Researcher: A lone tryptophan sits among the helices of this site on ENY2, a transcription and mRNA export factor, with aliphatic side chains and basic residues around it.

The target sequence is MQPKVLLKELLRTRLIECGWRDQLKVQCKEVVREKGLENVTVDDLVTVITPKGRALVPDSVKKELLQRIKTFLAQQTNL

The starting minibinder, 83 residues long, is NSIKELINIIVEAIKRIMVNVMVSVIADNEAASEPSGESLEERKARIRRELLANPDMQEIFQSLEETVANDKEFQAELERELQ

The two are predicted to dock like this:
Amino acid sequence: MQPKVLLKELLRTRLIECGWRDQLKVQCKEVVREKGLENVTVDDLVTVITPKGRALVPDSVKKELLQRIKTFLAQQTNL
Amino acid sequence: NSIKELINIIVEAIKRIMVNVMVSVIADNEAASEPSGESLEERKARIRRELLANPDMQEIFQSLEETVANDKEFQAELERELQ
């Protein structure tokens, strides 16, 4: 099995199981509500939500993502 | 902004947020195990370039974008917020 296929399935499963994607969507919706449809930008969402997004990732998921992404990037980028 | 534009804004934002979080986690781990002369900002910039240039990460981000864009329940929630 290729590490990249396993990583893709792991991210999908972990994002759904820990609700990371869904929580990011909730946070986006709240910022849109506060700023209004006409005023919201990508930069606004990113700035407000990035610190919250990191806090929402469980430590076990962070460790697993870190290990797999580091290994994967080392295999691709060091060559 | 229309609903379509708002969905595109949210999709791009989620992608950027996930990249920023991944870069931060990787950079913190690298600093702990691979000391170098790089500043923190230089380290993050390098990791970001490597991550975004990787074709498999691009495929993962495309899958994420597709999942968010096709979420009919989320789209209905956004339409209610605009009413």

How do they meet?

Modeller: The binder's first helix lays Ile14, Ile17, Met18 and Val21 along a hydrophobic surface that includes target Trp20 and Leu24. Its third and fourth helices reach the target's lysines and arginines. All structures and binding outcomes here are computed, not measured. Each variant is built on and compared with the reference, the best design so far.

Researcher: What happens with isoleucine in place of Ala13 and leucine in place of Ile26 in the binder?

Modeller: The variant is predicted to bind far more weakly. In the reference, Ala13 rests against target Leu45, and Ile26 against target Ile69. A bulkier residue 13 may crowd the interface, but the variant cannot be placed reliably enough to tell.

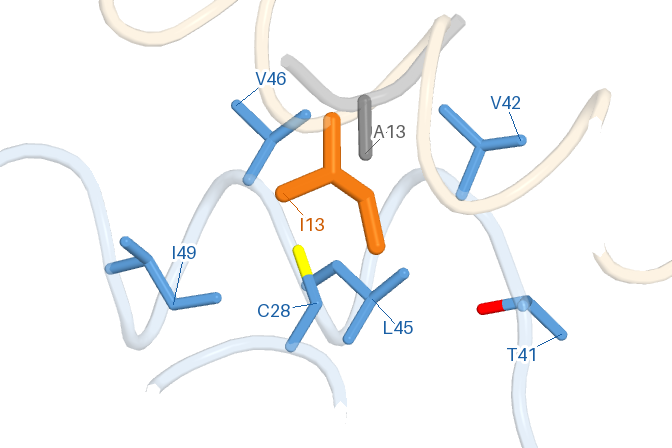
Isoleucine (orange) in place of Ala13 (gray), overlaid on the earlier pose, with target residues including Val42 and Leu45 in blue. Throughout, dashed lines are the polar contacts of just the one model drawn; the text goes by what most predictions agree on, which may be fewer bonds.

Researcher: And leucine in place of Ile26 with tyrosine in place of Glu77?

Modeller: That is inferior by the score. Tyrosine cannot keep Glu77's salt bridge to target Lys29, and the new pose is uncertain. Both variants so far share Leu26, but neither isolates it.

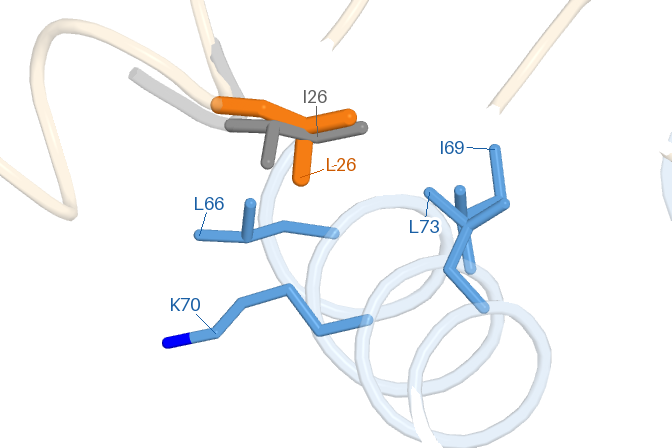
Leucine in place of Ile26, near target Leu66 and Ile69.

Researcher: What about glutamate in place of Asp28 and leucine in place of Ile60?

Modeller: They are predicted to weaken binding. Asp28 pairs with target Arg54, while Ile60 nestles against target Leu7, Lys8 and Leu11. The edits preserve chemistry, so length or branching may matter, though there is no dependable pose to check.

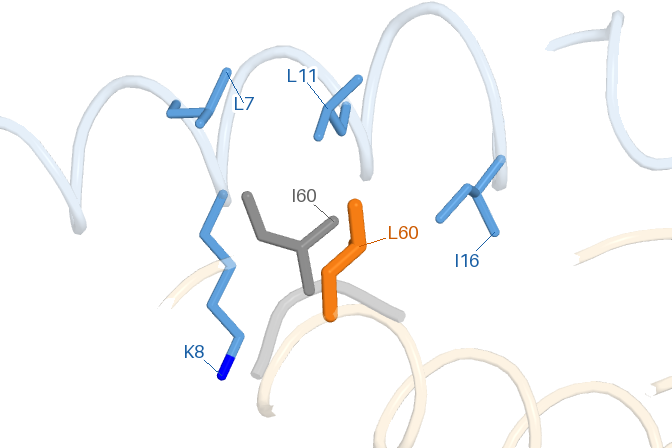
Leucine in place of Ile60, near target Leu7, Lys8 and Leu11.

Researcher: Glutamate in place of Ser33, with histidine in place of Asn54?

Modeller: This variant is predicted to bind more tightly and becomes the reference. Ser33 only grazes target Lys70, whereas the longer, negative glutamate forms a salt bridge with it. His54 keeps the contact with target Phe72 and adds Leu7. Either edit could be responsible.

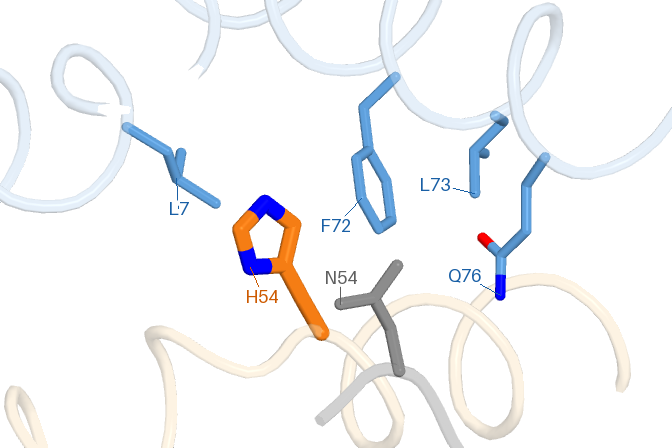
Histidine in place of Asn54, near target Leu7 and Phe72.

Researcher: How do proline in place of Glu12 and valine in place of Ile60 fare?

Modeller: Binding is predicted to weaken. Pro12 nearly loses glutamate's contact with target Val42 and, lacking a backbone amide hydrogen, may disturb the first helix. Val60 still reaches target Lys8 and Leu11.

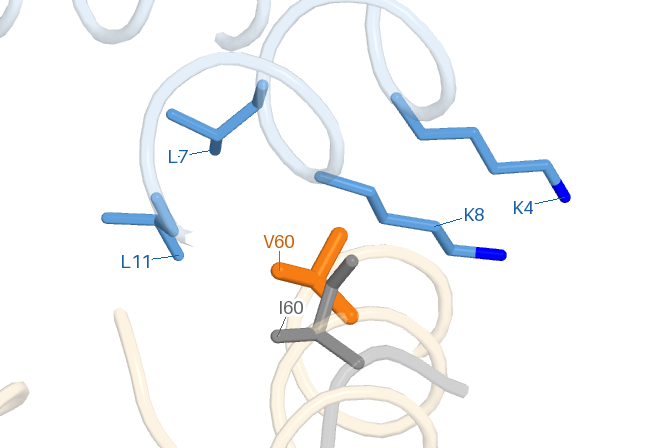
Valine in place of Ile60, near target Lys8 and Leu11, with the old binder overlaid on the new pose.

Researcher: Methionine in place of Ile9 and phenylalanine in place of Arg16?

Modeller: The pair is far inferior by the score, with no trustworthy pose. Both original residues lie against target Val42, and Arg16 also contacts target Val46 and pairs with Asp43. Phenylalanine cannot supply that charge, which may be part of the cost.

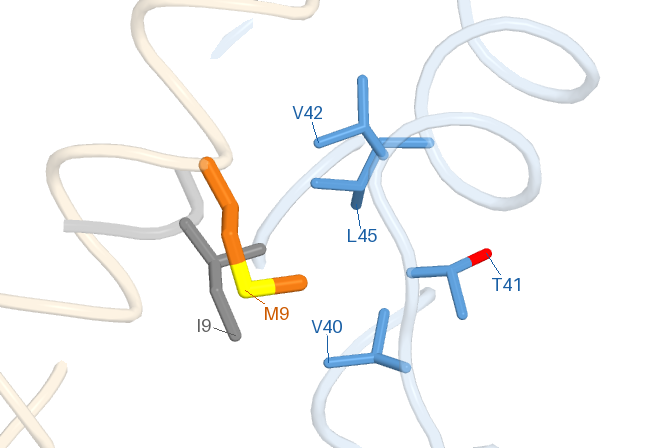
Methionine in place of Ile9, near target Val42 and Leu45.

Researcher: What of valine in place of Ile10 and tyrosine in place of Thr67?

Modeller: They are predicted to weaken binding greatly. Val10 still touches target Cys28. Tyr67 trades a hydrogen bond to target Arg21 for one to Asp22 and reaches Lys25, but binder Leu64 and Val68 lose their contacts with target Ile16 and Arg21. The large ring may displace its neighbours.

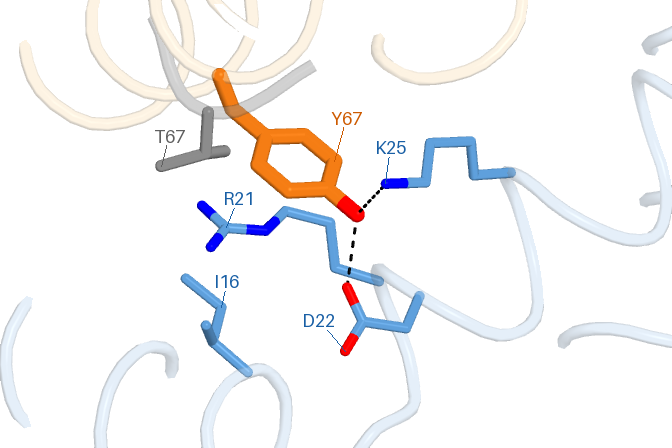
Tyrosine in place of Thr67, near target Arg21, Asp22 and Lys25.

Researcher: Aspartate in place of Asn29, with asparagine in place of His54?

Modeller: Predicted binding is essentially unchanged, so the reference stays. Asp29 replaces a hydrogen bond to target Lys70 with a salt bridge but leaves Leu66. Asn54 keeps target Leu7 and loses Phe72. The gain and losses may cancel.

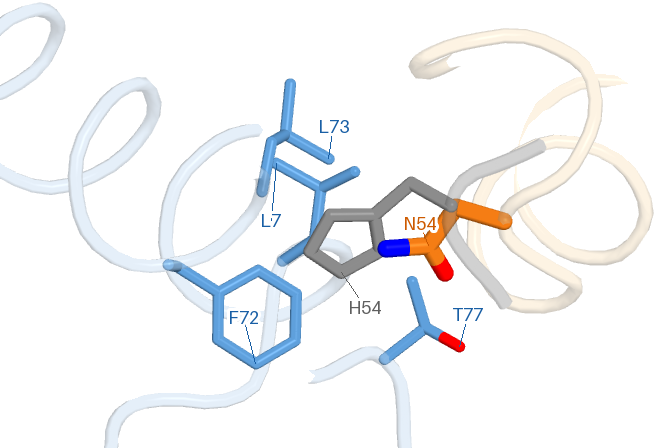
Asparagine in place of His54, near target Leu7 and Phe72.

Researcher: And leucine in place of Val25 with aspartate in place of Glu81?

Modeller: These are predicted to strengthen binding, and both carry forward. Glu81 simply rests against target Lys29 in the reference, while Asp81 forms salt bridges with target Lys29 and Arg33. Leu25 keeps target Arg54 and Lys62 but gives up Leu66. Better charge pairing is a plausible, unisolated cause.

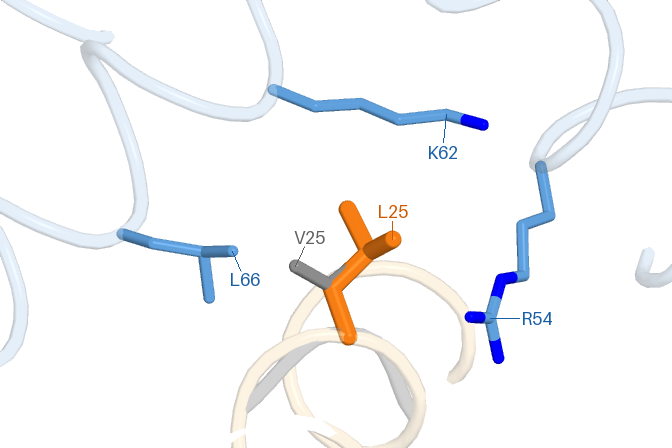
Leucine in place of Val25, near target Arg54, Lys62 and Leu66.

Researcher: What about glutamine in place of both Leu25 and Phe74?

Modeller: That variant is predicted to bind much more weakly. Gln25 exchanges target Arg54 for Leu66, and Gln74 hydrogen-bonds to target Lys25 where the ring lay against it. Arginine and lysine have long hydrocarbon stems, which here may prefer nonpolar partners.

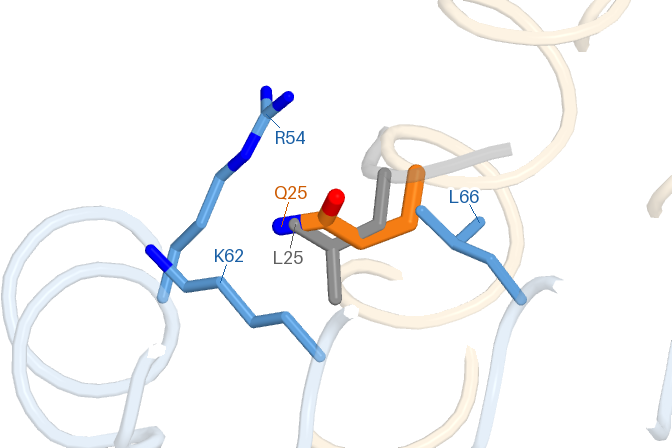
Glutamine in place of Leu25, near target Arg54, Lys62 and Leu66.

Researcher: Phenylalanine in place of Asn1 and leucine in place of Asn20?

Modeller: By the score, that is inferior. Asn1 hydrogen-bonds to the backbone of target Leu37, whereas Phe1 finds no lasting partner. Leu20 touches target Thr50 just as asparagine does, so the lost terminal bond seems the likelier cause.

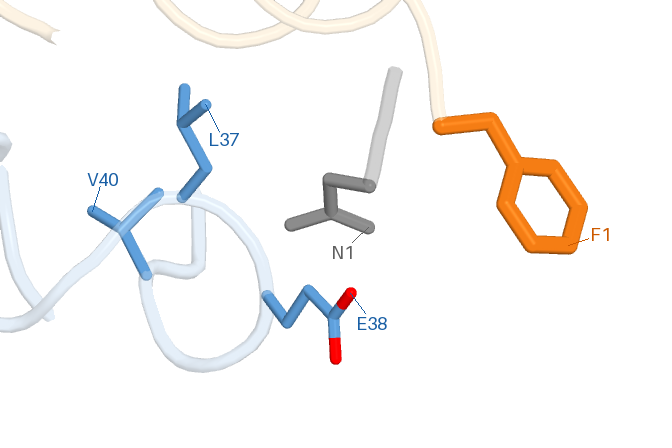
Phenylalanine in place of Asn1, near target Leu37, Glu38 and Val40.

Researcher: How about lysine in place of Leu25 and glutamate in place of Asp81?

Modeller: Binding is predicted to weaken sharply. The new lysine loses leucine's hold on target Arg54 and Lys62, perhaps through repulsion between like charges. Glu81 loses both salt bridges and only brushes target Lys29.

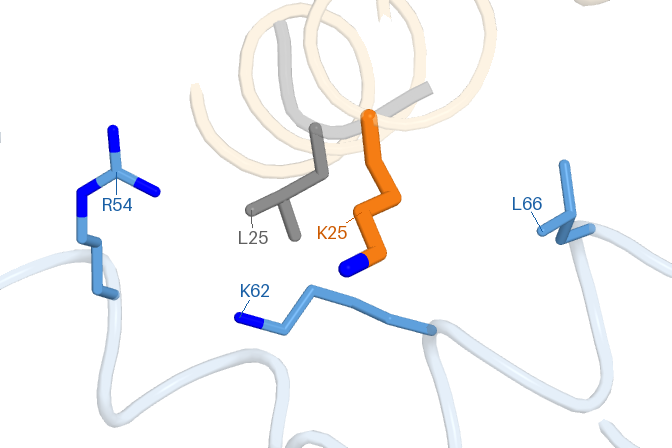
Lysine in place of Leu25, near target Arg54 and Lys62.

Researcher: Alanine in place of both Glu12 and Val21?

Modeller: The result is far inferior by the score. Ala12 still meets target Val42, but Ala21 no longer reaches target Gly53 and Arg54. Removing valine's branches probably leaves a gap in the middle of the interface.

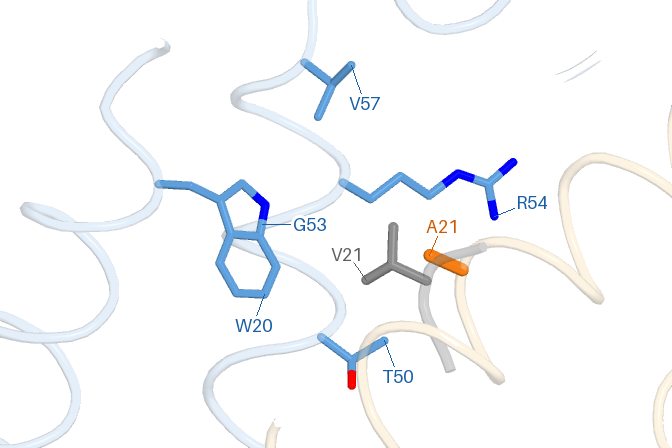
Alanine in place of Val21, near target Trp20, Gly53 and Arg54.

Researcher: What happens with isoleucine in place of Ser24 and leucine in place of Glu30?

Modeller: The variant is predicted to bind far more tightly and becomes the reference. Ile24 lies against target Arg54 where serine made a hydrogen bond. Leu30 meets target Lys70, whereas Glu30 had no stable partner. Nonpolar cover for these basic side chains may help, but the pose also shifts, bringing binder Ile10 to target Val32 and binder Ile14 to target Lys25, so the benefit may be spread out.

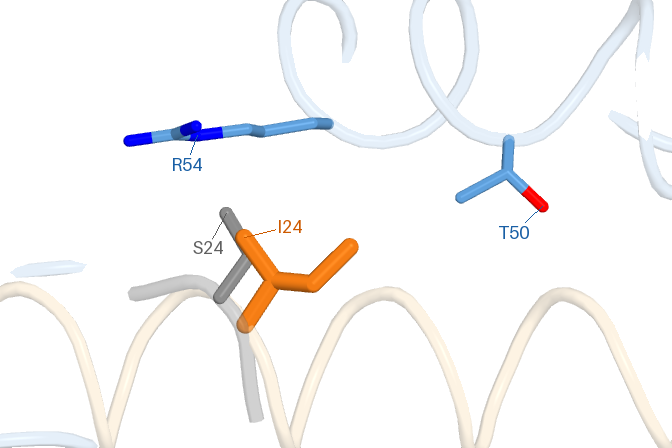
Isoleucine in place of Ser24, near target Thr50 and Arg54.

Researcher: Tyrosine in place of Ile17, with glutamate in place of Ile60?

Modeller: They are predicted to weaken binding greatly. Tyr17 leaves target Val46, reaches Trp20 and Thr50, and hydrogen-bonds to the Gly53 backbone, yet binder Ile10 and Ile14 lose contacts, which suggests crowding. Glu60 keeps target Leu7 but loses Lys4 and Phe72, and its charge may suit that largely oily patch poorly.

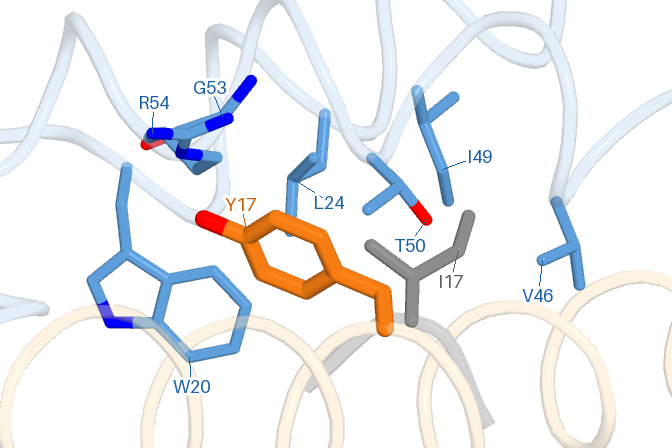
Tyrosine in place of Ile17, near target Trp20, Leu24, Ile49 and Gly53.

Researcher: And serine in place of Met22 with glutamine in place of Glu33?

Modeller: This one is predicted to bind more weakly. Short, polar Ser22 loses methionine's contact with target Leu11 and merely skims Leu15. Neutral Gln33 gives up the salt bridge to target Lys70. Both losses could contribute.

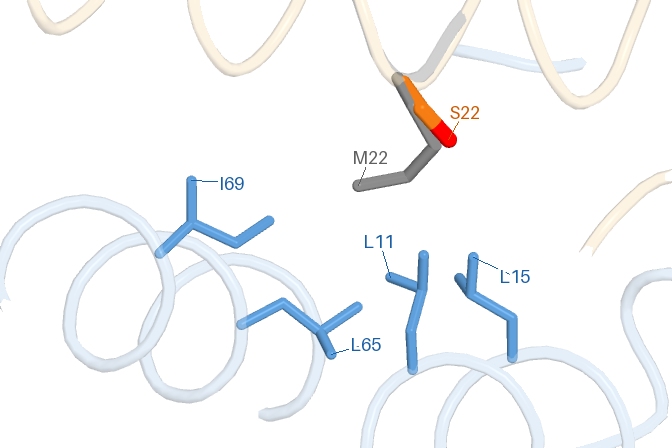
Serine in place of Met22, near target Leu11 and Leu15.

Researcher: Isoleucine in place of Met22 and lysine in place of Arg43?

Modeller: That is far inferior by the score. Ile22 still touches target Leu11, and binder residue 43 has no consistent target contact either way. Some contacts of binder Ile9, Ile10 and Ile14 disappear, but those at the edited positions do not explain the drop.

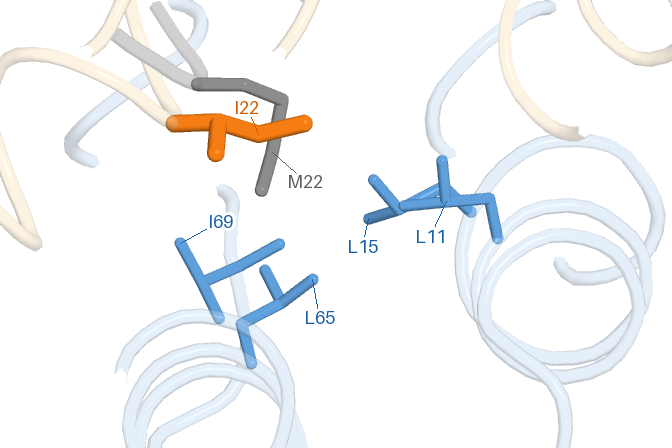
Isoleucine in place of Met22, near target Leu11, Leu15 and Ile69.

Researcher: What of lysine in place of Glu33 and asparagine in place of Pro35?

Modeller: The pair is predicted to weaken binding. Reversing the charge removes the salt bridge to target Lys70, consistent with a preference for an acid there. Binder residue 35 makes no sustained target contact in either form.

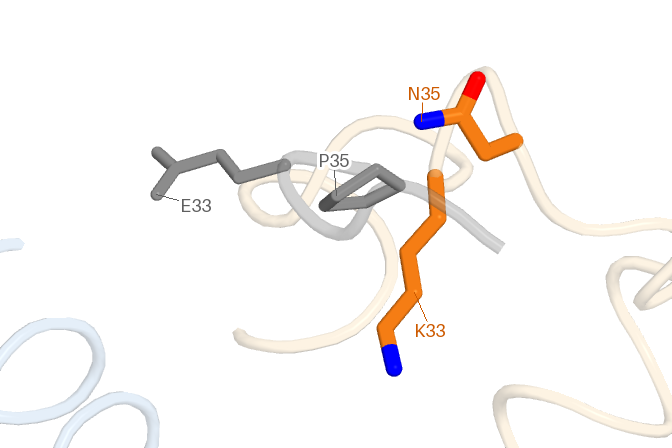
Lysine in place of Glu33 and asparagine in place of Pro35, with the old binder overlaid on the new pose and no target residue near enough to draw.

Researcher: Tryptophan in place of Asn29 and glutamine in place of Ser63?

Modeller: The variant is inferior by the score. Trp29 spreads over target Leu66, Gln67 and Lys70, but Lys70 loses its hydrogen bond from asparagine and its contact with binder Leu30. Gln63 stays against target Lys8. The ring may displace more than it contributes.

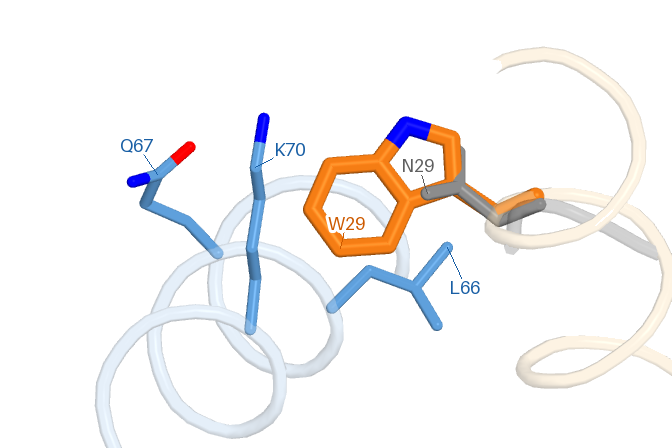
Tryptophan in place of Asn29, near target Leu66, Gln67 and Lys70.

Researcher: Which design is best overall?

Modeller: The one carrying Ile24, Leu25, Leu30, Glu33, His54 and Asp81. It is predicted to bind far more tightly than the start, with a confidently modelled interface.

Its sequence is NSIKELINIIVEAIKRIMVNVMVILIADNLAAEEPSGESLEERKARIRRELLAHPDMQEIFQSLEETVANDKEFQAELERDLQ

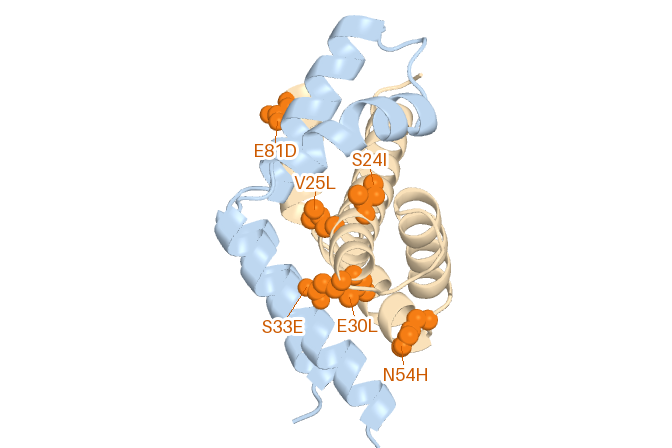
The whole final complex, with the target pale blue, the binder pale orange and side chains that differ from the start as orange spheres.

Researcher: So what does this target want from a binder?

Modeller: The predictions favor a closely fitted hydrophobic first helix, with Ala13, Ile14, Ile17, Met18 and Val21 along the surface around target Trp20, Leu24 and Leu45, and Met22 reaching target Leu11. They favor aliphatic residues at binder positions 24, 25 and 30 against target Arg54, Lys62 and Lys70, and retaining binder Ile60 and Phe74 as nonpolar contacts. Around that core they favor matched charges: binder Arg16 with target Asp43, binder Glu33 with target Lys70, and binder Asp81 with target Lys25 and Lys29 in the final pose.

Because the edits come in pairs, each positional lesson is an inference. Still, the predictions argue against extra bulk at binder positions 13, 17, 29 and 67, small residues at 21 and 22, proline within the first helix, polar or charged residues at 25, 60 and 74, and losing the negative charge at 33.